Interface chemistry of a nanobody modelled against a GIY-YIG protein

The target is a bacterial GIY-YIG domain-containing protein.

Target sequence: MHKQPAVYILASKRNGTLYVGVTSDLPKRVWEHKNNLVEGFTKRYRIHILVWYELHNNMESAILREKRIKGWKRSWKLRLIESINRDWQDLYHSIVWLDSGFRPLASA

Starting nanobody, numbered sequentially along the chain: QVQLVESGGGMVQPGGSLRLSCAASGFTISDYSMSWVRRAPGKGPEWVSDIYALDDFTYYADSVKGRFTISRDNAKNTLYLQMNSLKPEDTALYYCVKRNGFNINEPDSWGQGTQVTVSS

Predicted complex (target, then binder):
Amino acid sequence: MHKQPAVYILASKRNGTLYVGVTSDLPKRVWEHKNNLVEGFTKRYRIHILVWYELHNNMESAILREKRIKGWKRSWKLRLIESINRDWQDLYHSIVWLDSGFRPLASA
Amino acid sequence: QVQLVESGGGMVQPGGSLRLSCAASGFTISDYSMSWVRRAPGKGPEWVSDIYALDDFTYYADSVKGRFTISRDNAKNTLYLQMNSLKPEDTALYYCVKRNGFNINEPDSWGQGTQVTVSS
Repeated sequence: MHKQPAVYILASKRNGTLYVGVTSDLPKRVWEHKNNLVEGFTKRYRIHILVWYELHNNMESAILREKRIKGWKRSWKLRLIESINRDWQDLYHSIVWLDSGFRPLASA
Repeated sequence: QVQLVESGGGMVQPGGSLRLSCAASGFTISDYSMSWVRRAPGKGPEWVSDIYALDDFTYYADSVKGRFTISRDNAKNTLYLQMNSLKPEDTALYYCVKRNGFNINEPDSWGQGTQVTVSS
């Protein structure tokens, strides 16, 4: 099983409450948040939309990045999200394909 | 269309200084992590320095720590590399690199490079 370190931001809605996290398994971690399987802040405030992520080569780099982003003022977090996800789309369905690799037809 | 144009290279004596510039167009430079990468004659690419999207946090290769400083001017949409105490081993073609927004380890775009030559 390959680890894929990632930093991510969840939102409750467009311009809503934000949560910054880090994981080695982004599809699984976001699925857990969406199903209220993670106790704490995101469950209490229903913060389930994946609005931004950043893949890293190792957890040390991802953890350092996540710690810095957590300390940012809100306007910087909003700018980061909107730079690549202007419409605040839920990116969850796009990351599910990361675990399946290339399309089956390309591999056939 | 993303474009990166490096400038500021040249010939300099050991111990000298140069400031490289990378003018960016087609994207806002502060929104993406950026790197300097160099290629010495007969060698493959070598990472030099990073600056992360939106904050001032920077990383340096051990070979340049204390001598080089990466920075950006968001108003000019320009990335810089201040190179001090230059050594002959710093001779290389220096590239400005935009990193992918979702995968920080992958380059999206490279400039054409600017030549730095350090010789007595």

Every structure and every effect on binding described here comes from computation rather than experiment.

1. The first variant carries F57->D and N105->S, and the predicted effect is strongly unfavorable for binding. In the starting nanobody, F57 in CDR2 rests against target R68, while N105 in CDR3 lies against the target loop residues H56 and N57 and hydrogen-bonds to the latter. The variant cannot be placed reliably on the target, so its new contacts are unknown. Aspartate removes a nonpolar surface and serine shortens a polar side chain, and either could be responsible. The starting design remains the running best.

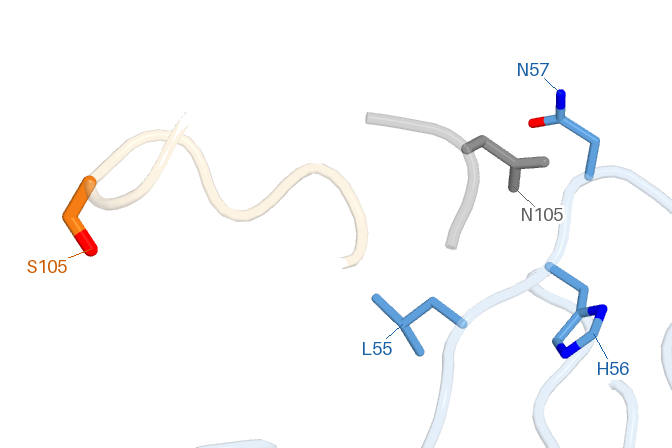
N105->S beside target L55, H56 and N57, with the variant laid onto the earlier design's pose, the old side chain gray, the new one orange and target residues blue. These views use one predicted model apiece and draw its polar contacts as dashes; the description keeps to bonds found in a majority of the models.

2. Put simply, F57->H with F102->Y is predicted to make the nanobody stick far less tightly. Binder F102, in CDR3, ordinarily sits against a hydrophobic patch of target Y53, I84 and L91, with its backbone hydrogen-bonded to that of target L55. No dependable arrangement emerges for the variant. Both mutations keep a ring but add polarity, which suggests that aromatic character is not enough at one or both sites. Neither is kept.

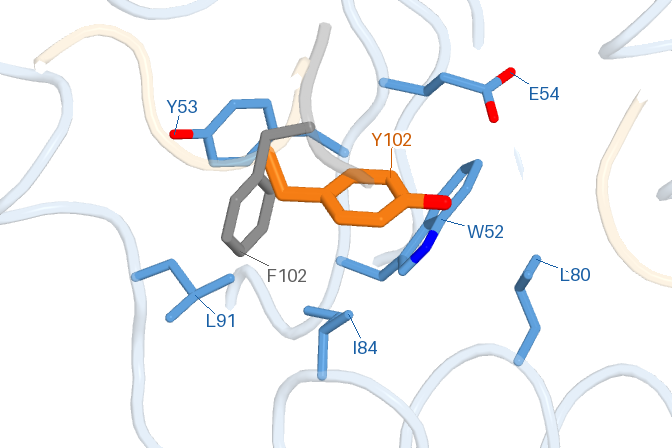
F102->Y among target W52, Y53, E54, L80, I84 and L91.

3. Judged against the running best, F57->Q confers greatly diminished predicted binding and is discarded. The modelled complex is too uncertain to show what replaces the contact with target R68, but here the loss belongs to binder position 57 alone. Arginine has a hydrocarbon stem and a flat charged head, and a polar amide may cover these less well than a nonpolar side chain does.

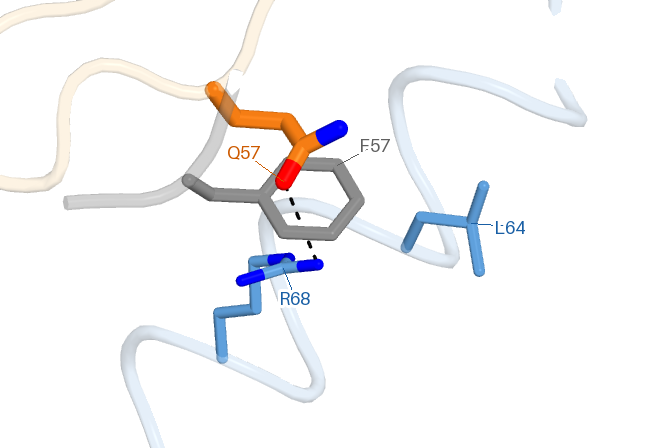
F57->Q next to target L64 and R68.

4. For F102->P, the computed effect is unfavorable for binding, and phenylalanine stays. The variant's contacts cannot be assigned with confidence. Proline probably lacks the reach to span target Y53, I84 and L91. It also constrains the backbone and has no amide hydrogen, which could disturb the pairing of CDR3 with target L55.

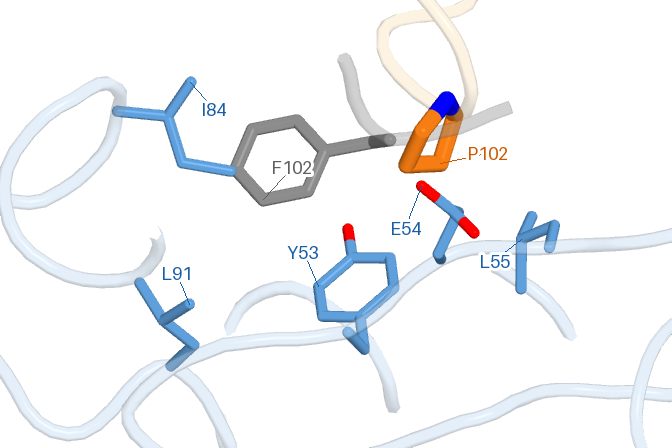
F102->P near target Y53, L55, I84 and L91, with the variant superimposed on the earlier design's pose.

5. With N103->G, the nanobody is expected to stick about as tightly as before. Binder N103 in CDR3 leans on target L55, whereas glycine finds no lasting partner. Binder F102 and I104 lose their backbone hydrogen bonds to L55, and I104 leaves target H56. Meanwhile, in CDR2, L54 gains contact with target W76 and Y59 with target S61. These gains may offset the losses, and the running best is unchanged.

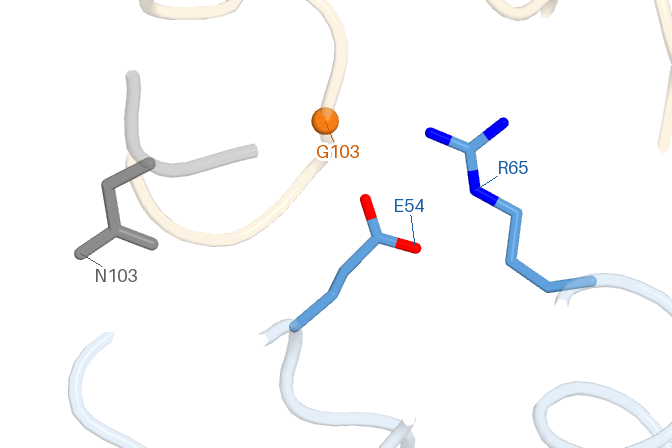
N103->G with target E54 and R65, the old binder laid onto the new pose.

6. Relative to the running best, S30->E with Y52->L confers diminished predicted binding. In CDR1, S30 only grazes target R79, and glutamate forms a salt bridge with it. In CDR2, leucine keeps the tyrosine's contact with target R65 and adds target E54. The nanobody shifts, however, gaining hydrogen bonds from CDR1 to target S83 while losing both the F102 backbone bond and the N103 contact with target L55. The new polar contacts may not repay the loosening of CDR3. Neither mutation can be singled out, and both are dropped.

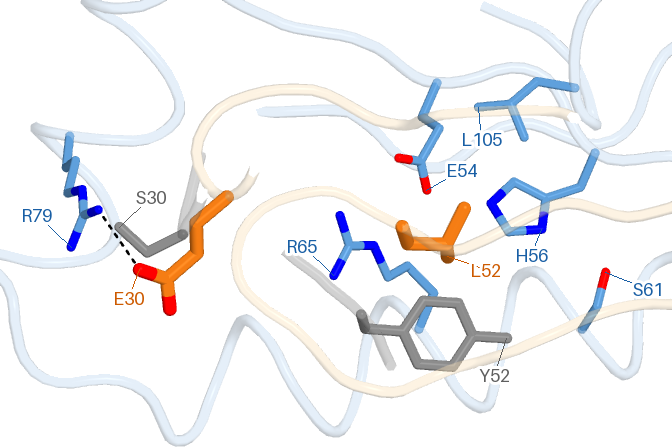
Y52->L and S30->E with target E54, H56, S61, R65 and R79.

7. The mutation I104->N has an unfavorable predicted effect on binding and is not retained. Binder I104, in CDR3, lies across target E54 and H56 and pairs its backbone with target L55. Asparagine keeps only the E54 contact, although binder L54 picks up target W76 elsewhere. The branched nonpolar side chain plausibly holds the loop where its backbone can meet the target strand.

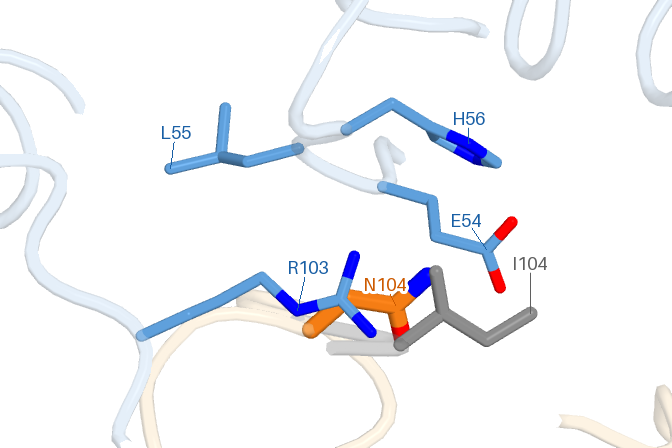
I104->N alongside target E54, L55 and H56.

8. In plain terms, A53->M with F102->D makes the modelled nanobody stick much less tightly. Binder A53 in CDR2 normally hydrogen-bonds through its backbone to target R65, and F102 covers the hydrophobic patch. The variant has no trustworthy placement. A carboxylate would be costly to bury against target I84 and L91, and methionine might crowd CDR2, but the effects cannot be separated. Both mutations are set aside.

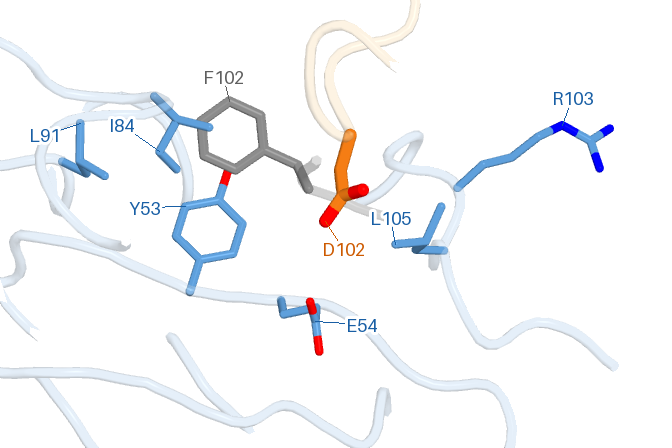
F102->D near target Y53, E54, I84 and L91.

9. Compared with the running best, Y59->M confers essentially no change in predicted binding. The CDR2 tyrosine rests on target L64, while methionine only brushes target S61. Giving up the L64 contact at little cost suggests that it is peripheral. With no gain from the change, tyrosine is kept.

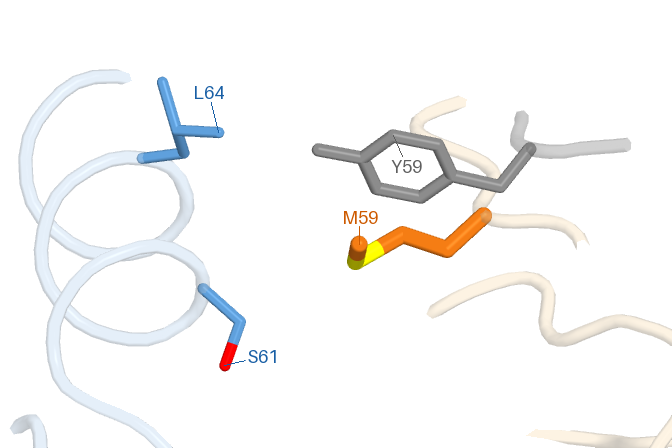
Y59->M beside target S61 and L64.

10. For N103->V, the predicted effect on binding is neutral. Valine gives up the asparagine's contact with target L55 and just reaches target Y53. The nanobody shifts, so that F102 and I104 lose their backbone bonds to target L55 and I104 leaves target E54. In exchange, binder S33 hydrogen-bonds to E54, and binder Y52 contacts E54 and hydrogen-bonds to target H56. This looks like an even trade, and N103 stays.

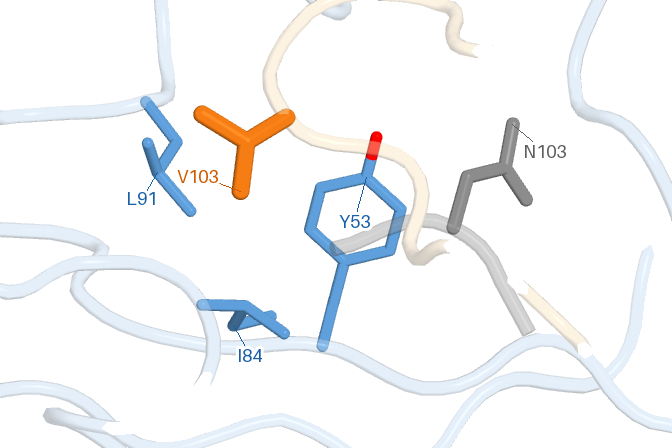
N103->V with target Y53, I84 and L91, the old binder superimposed on the new pose.

11. Put simply, F57->S is expected to make the nanobody hold the target far less tightly, and it is rejected. No well-defined complex is obtained. Serine is small and polar and offers target R68 little of the surface that phenylalanine provides. Together with the glutamine result, this suggests that hydrogen-bonding capacity is a poor substitute for nonpolar contact here.

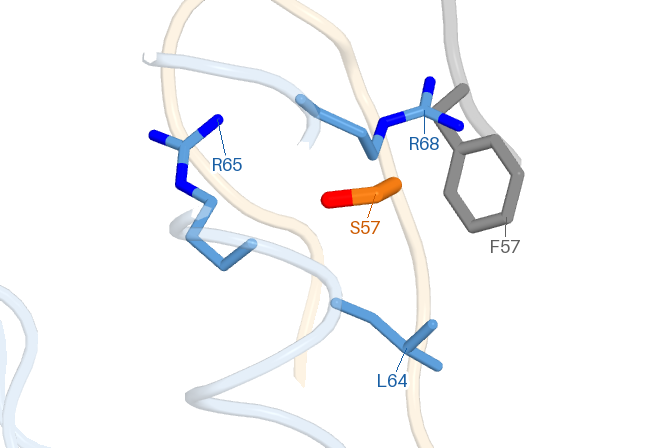
F57->S near target L64, R65 and R68.

12. Judged against the running best, D55->N confers sharply diminished computed binding. Binder D55, in CDR2, forms salt bridges with target R65 and R68, and both touches and hydrogen-bonds to target W72. Where asparagine would sit is uncertain, because the variant has no reliable placement. Since it nearly preserves the shape while removing the charge, the negative charge is probably what this basic site needs. Aspartate is retained.

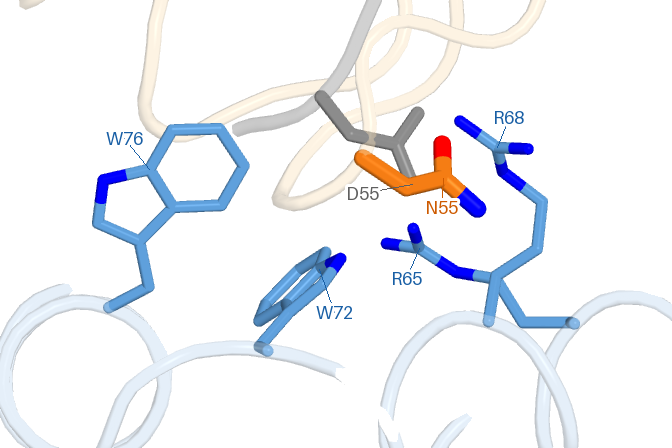
D55->N among target R65, R68, W72 and W76, with the variant laid onto the earlier design's pose.

13. For D31->N with F57->V, the predicted effect is favorable for binding. In CDR1, asparagine replaces the salt bridge to target R79 with a hydrogen bond and stays against target S83. Valine maintains the contact with target R68. Binder position 57 therefore seems to need nonpolar character more than a ring, consistent with the losses in variants carrying aspartate, histidine, glutamine or serine there. The gain cannot be credited to either mutation alone, and both enter the new running best.

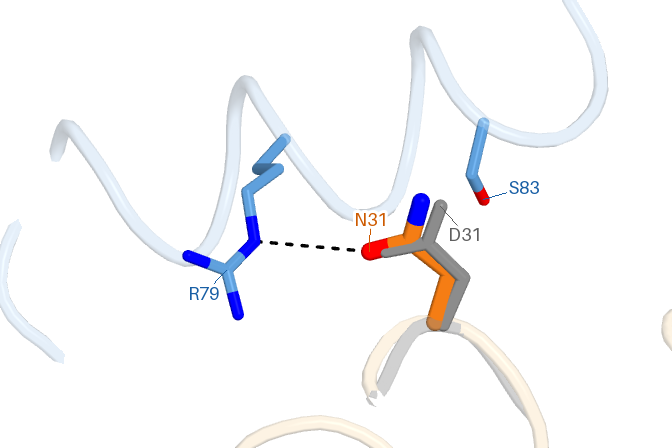
D31->N beside target R79 and S83.

14. With R99->K, the nanobody is predicted to stick more tightly, and the mutation is carried forward. Neither arginine nor lysine at this CDR3 position makes a persistent contact with the target. Elsewhere, binder L54 gains target W76, and binder N105 loses target H56. These small rearrangements do not clearly explain the improvement.

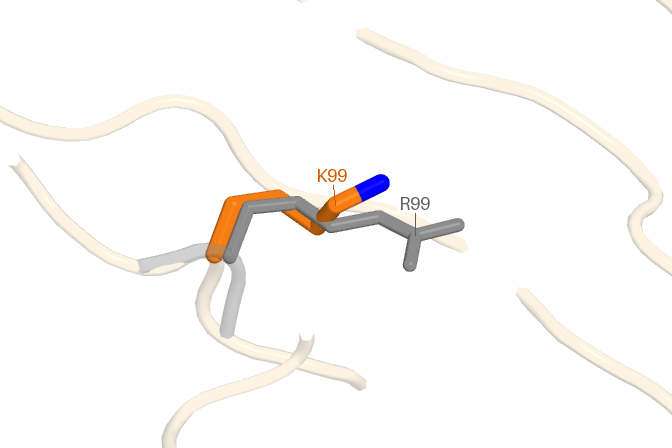
R99->K, with no target residue close enough to be drawn.

15. Set against the running best, L54->I confers improved predicted binding and is adopted. Just before this change, the CDR2 leucine contacts target W72, W76 and R79. Isoleucine keeps these and also reaches target L80, a contact that leucine makes in the starting design. Moving the branch closer to the backbone may give a closer fit to this largely hydrophobic surface without adding bulk.

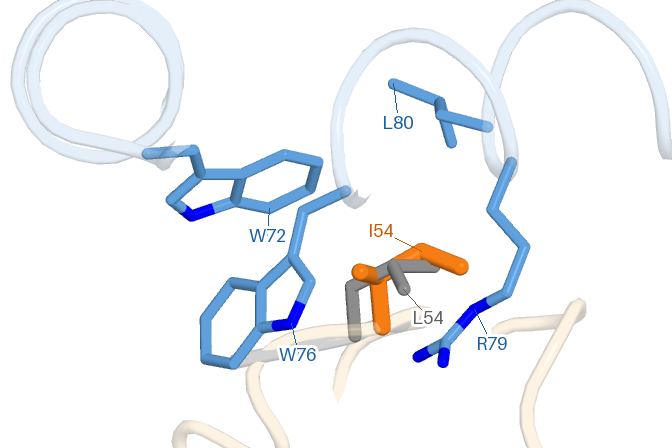
L54->I among target W72, W76, R79 and L80.

16. The pair N103->R and E106->I has an unfavorable computed effect on binding. Arginine lies against target L55 as asparagine does, and binder position 106, also in CDR3, has no stable target contact before or after. The contacts thus leave the loss unexplained, though the more positive charge of the loop might contribute. Neither mutation is kept.

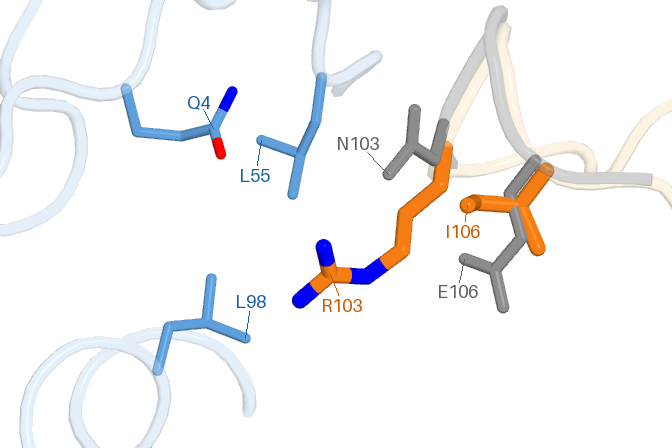
N103->R and E106->I with target Q4, L55 and L98.

17. In short, F102->I with N103->R is predicted to make the nanobody stick far less tightly. Isoleucine keeps target Y53 and I84 and adds W52, but loses L91 and the backbone bond to L55. Arginine leaves L55 and only skims Y53. As the nanobody shifts, its I104 loses target E54 and H56 along with its own backbone bond to L55. Because the preceding variant carries N103->R without this disruption, the loss of phenylalanine is the likelier cause, although it is not isolated. The running best stands.

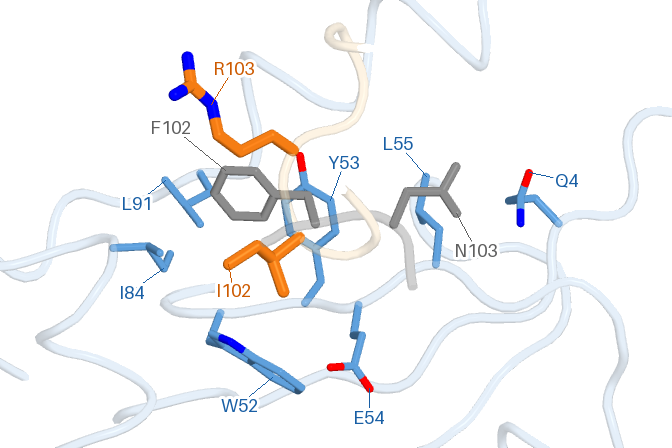
F102->I and N103->R with target W52, Y53, E54, L55, I84 and L91.

The best design overall is variant 15, which carries D31->N, L54->I, F57->V and R99->K. Its predicted binding is far better than that of the starting nanobody, and its interface is modelled with moderate confidence.

Final sequence: QVQLVESGGGMVQPGGSLRLSCAASGFTISNYSMSWVRRAPGKGPEWVSDIYAIDDVTYYADSVKGRFTISRDNAKNTLYLQMNSLKPEDTALYYCVKKNGFNINEPDSWGQGTQVTVSS

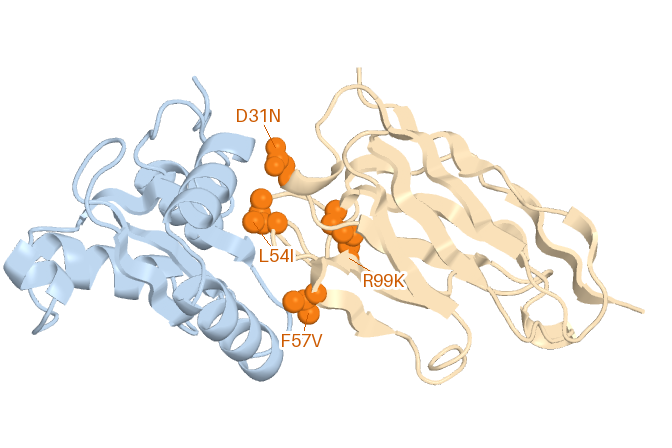
The whole final complex, with the target pale blue, the binder pale orange and the side chains that differ from the start shown as orange spheres.

The predictions favor a binder that engages this target mainly through CDR2 and CDR3. In CDR2, they favor a negatively charged aspartate at 55 facing target R65 and R68, flanked by nonpolar side chains: isoleucine at 54 against target W72, W76, R79 and L80, and valine at 57 against R68. In CDR3, they favor phenylalanine at 102 on target Y53, I84 and L91, and isoleucine at 104 across target E54 and H56, with both backbones paired to target L55. Lysine is preferred to arginine at binder position 99 for reasons the contacts do not reveal, and asparagine at 31 is supported only in combination with valine at 57. Binder positions 59 and 103 tolerate the single mutations tried, without benefit. The predictions argue against neutralizing position 55, placing polar side chains at 57 or 104, and replacing the phenylalanine at 102.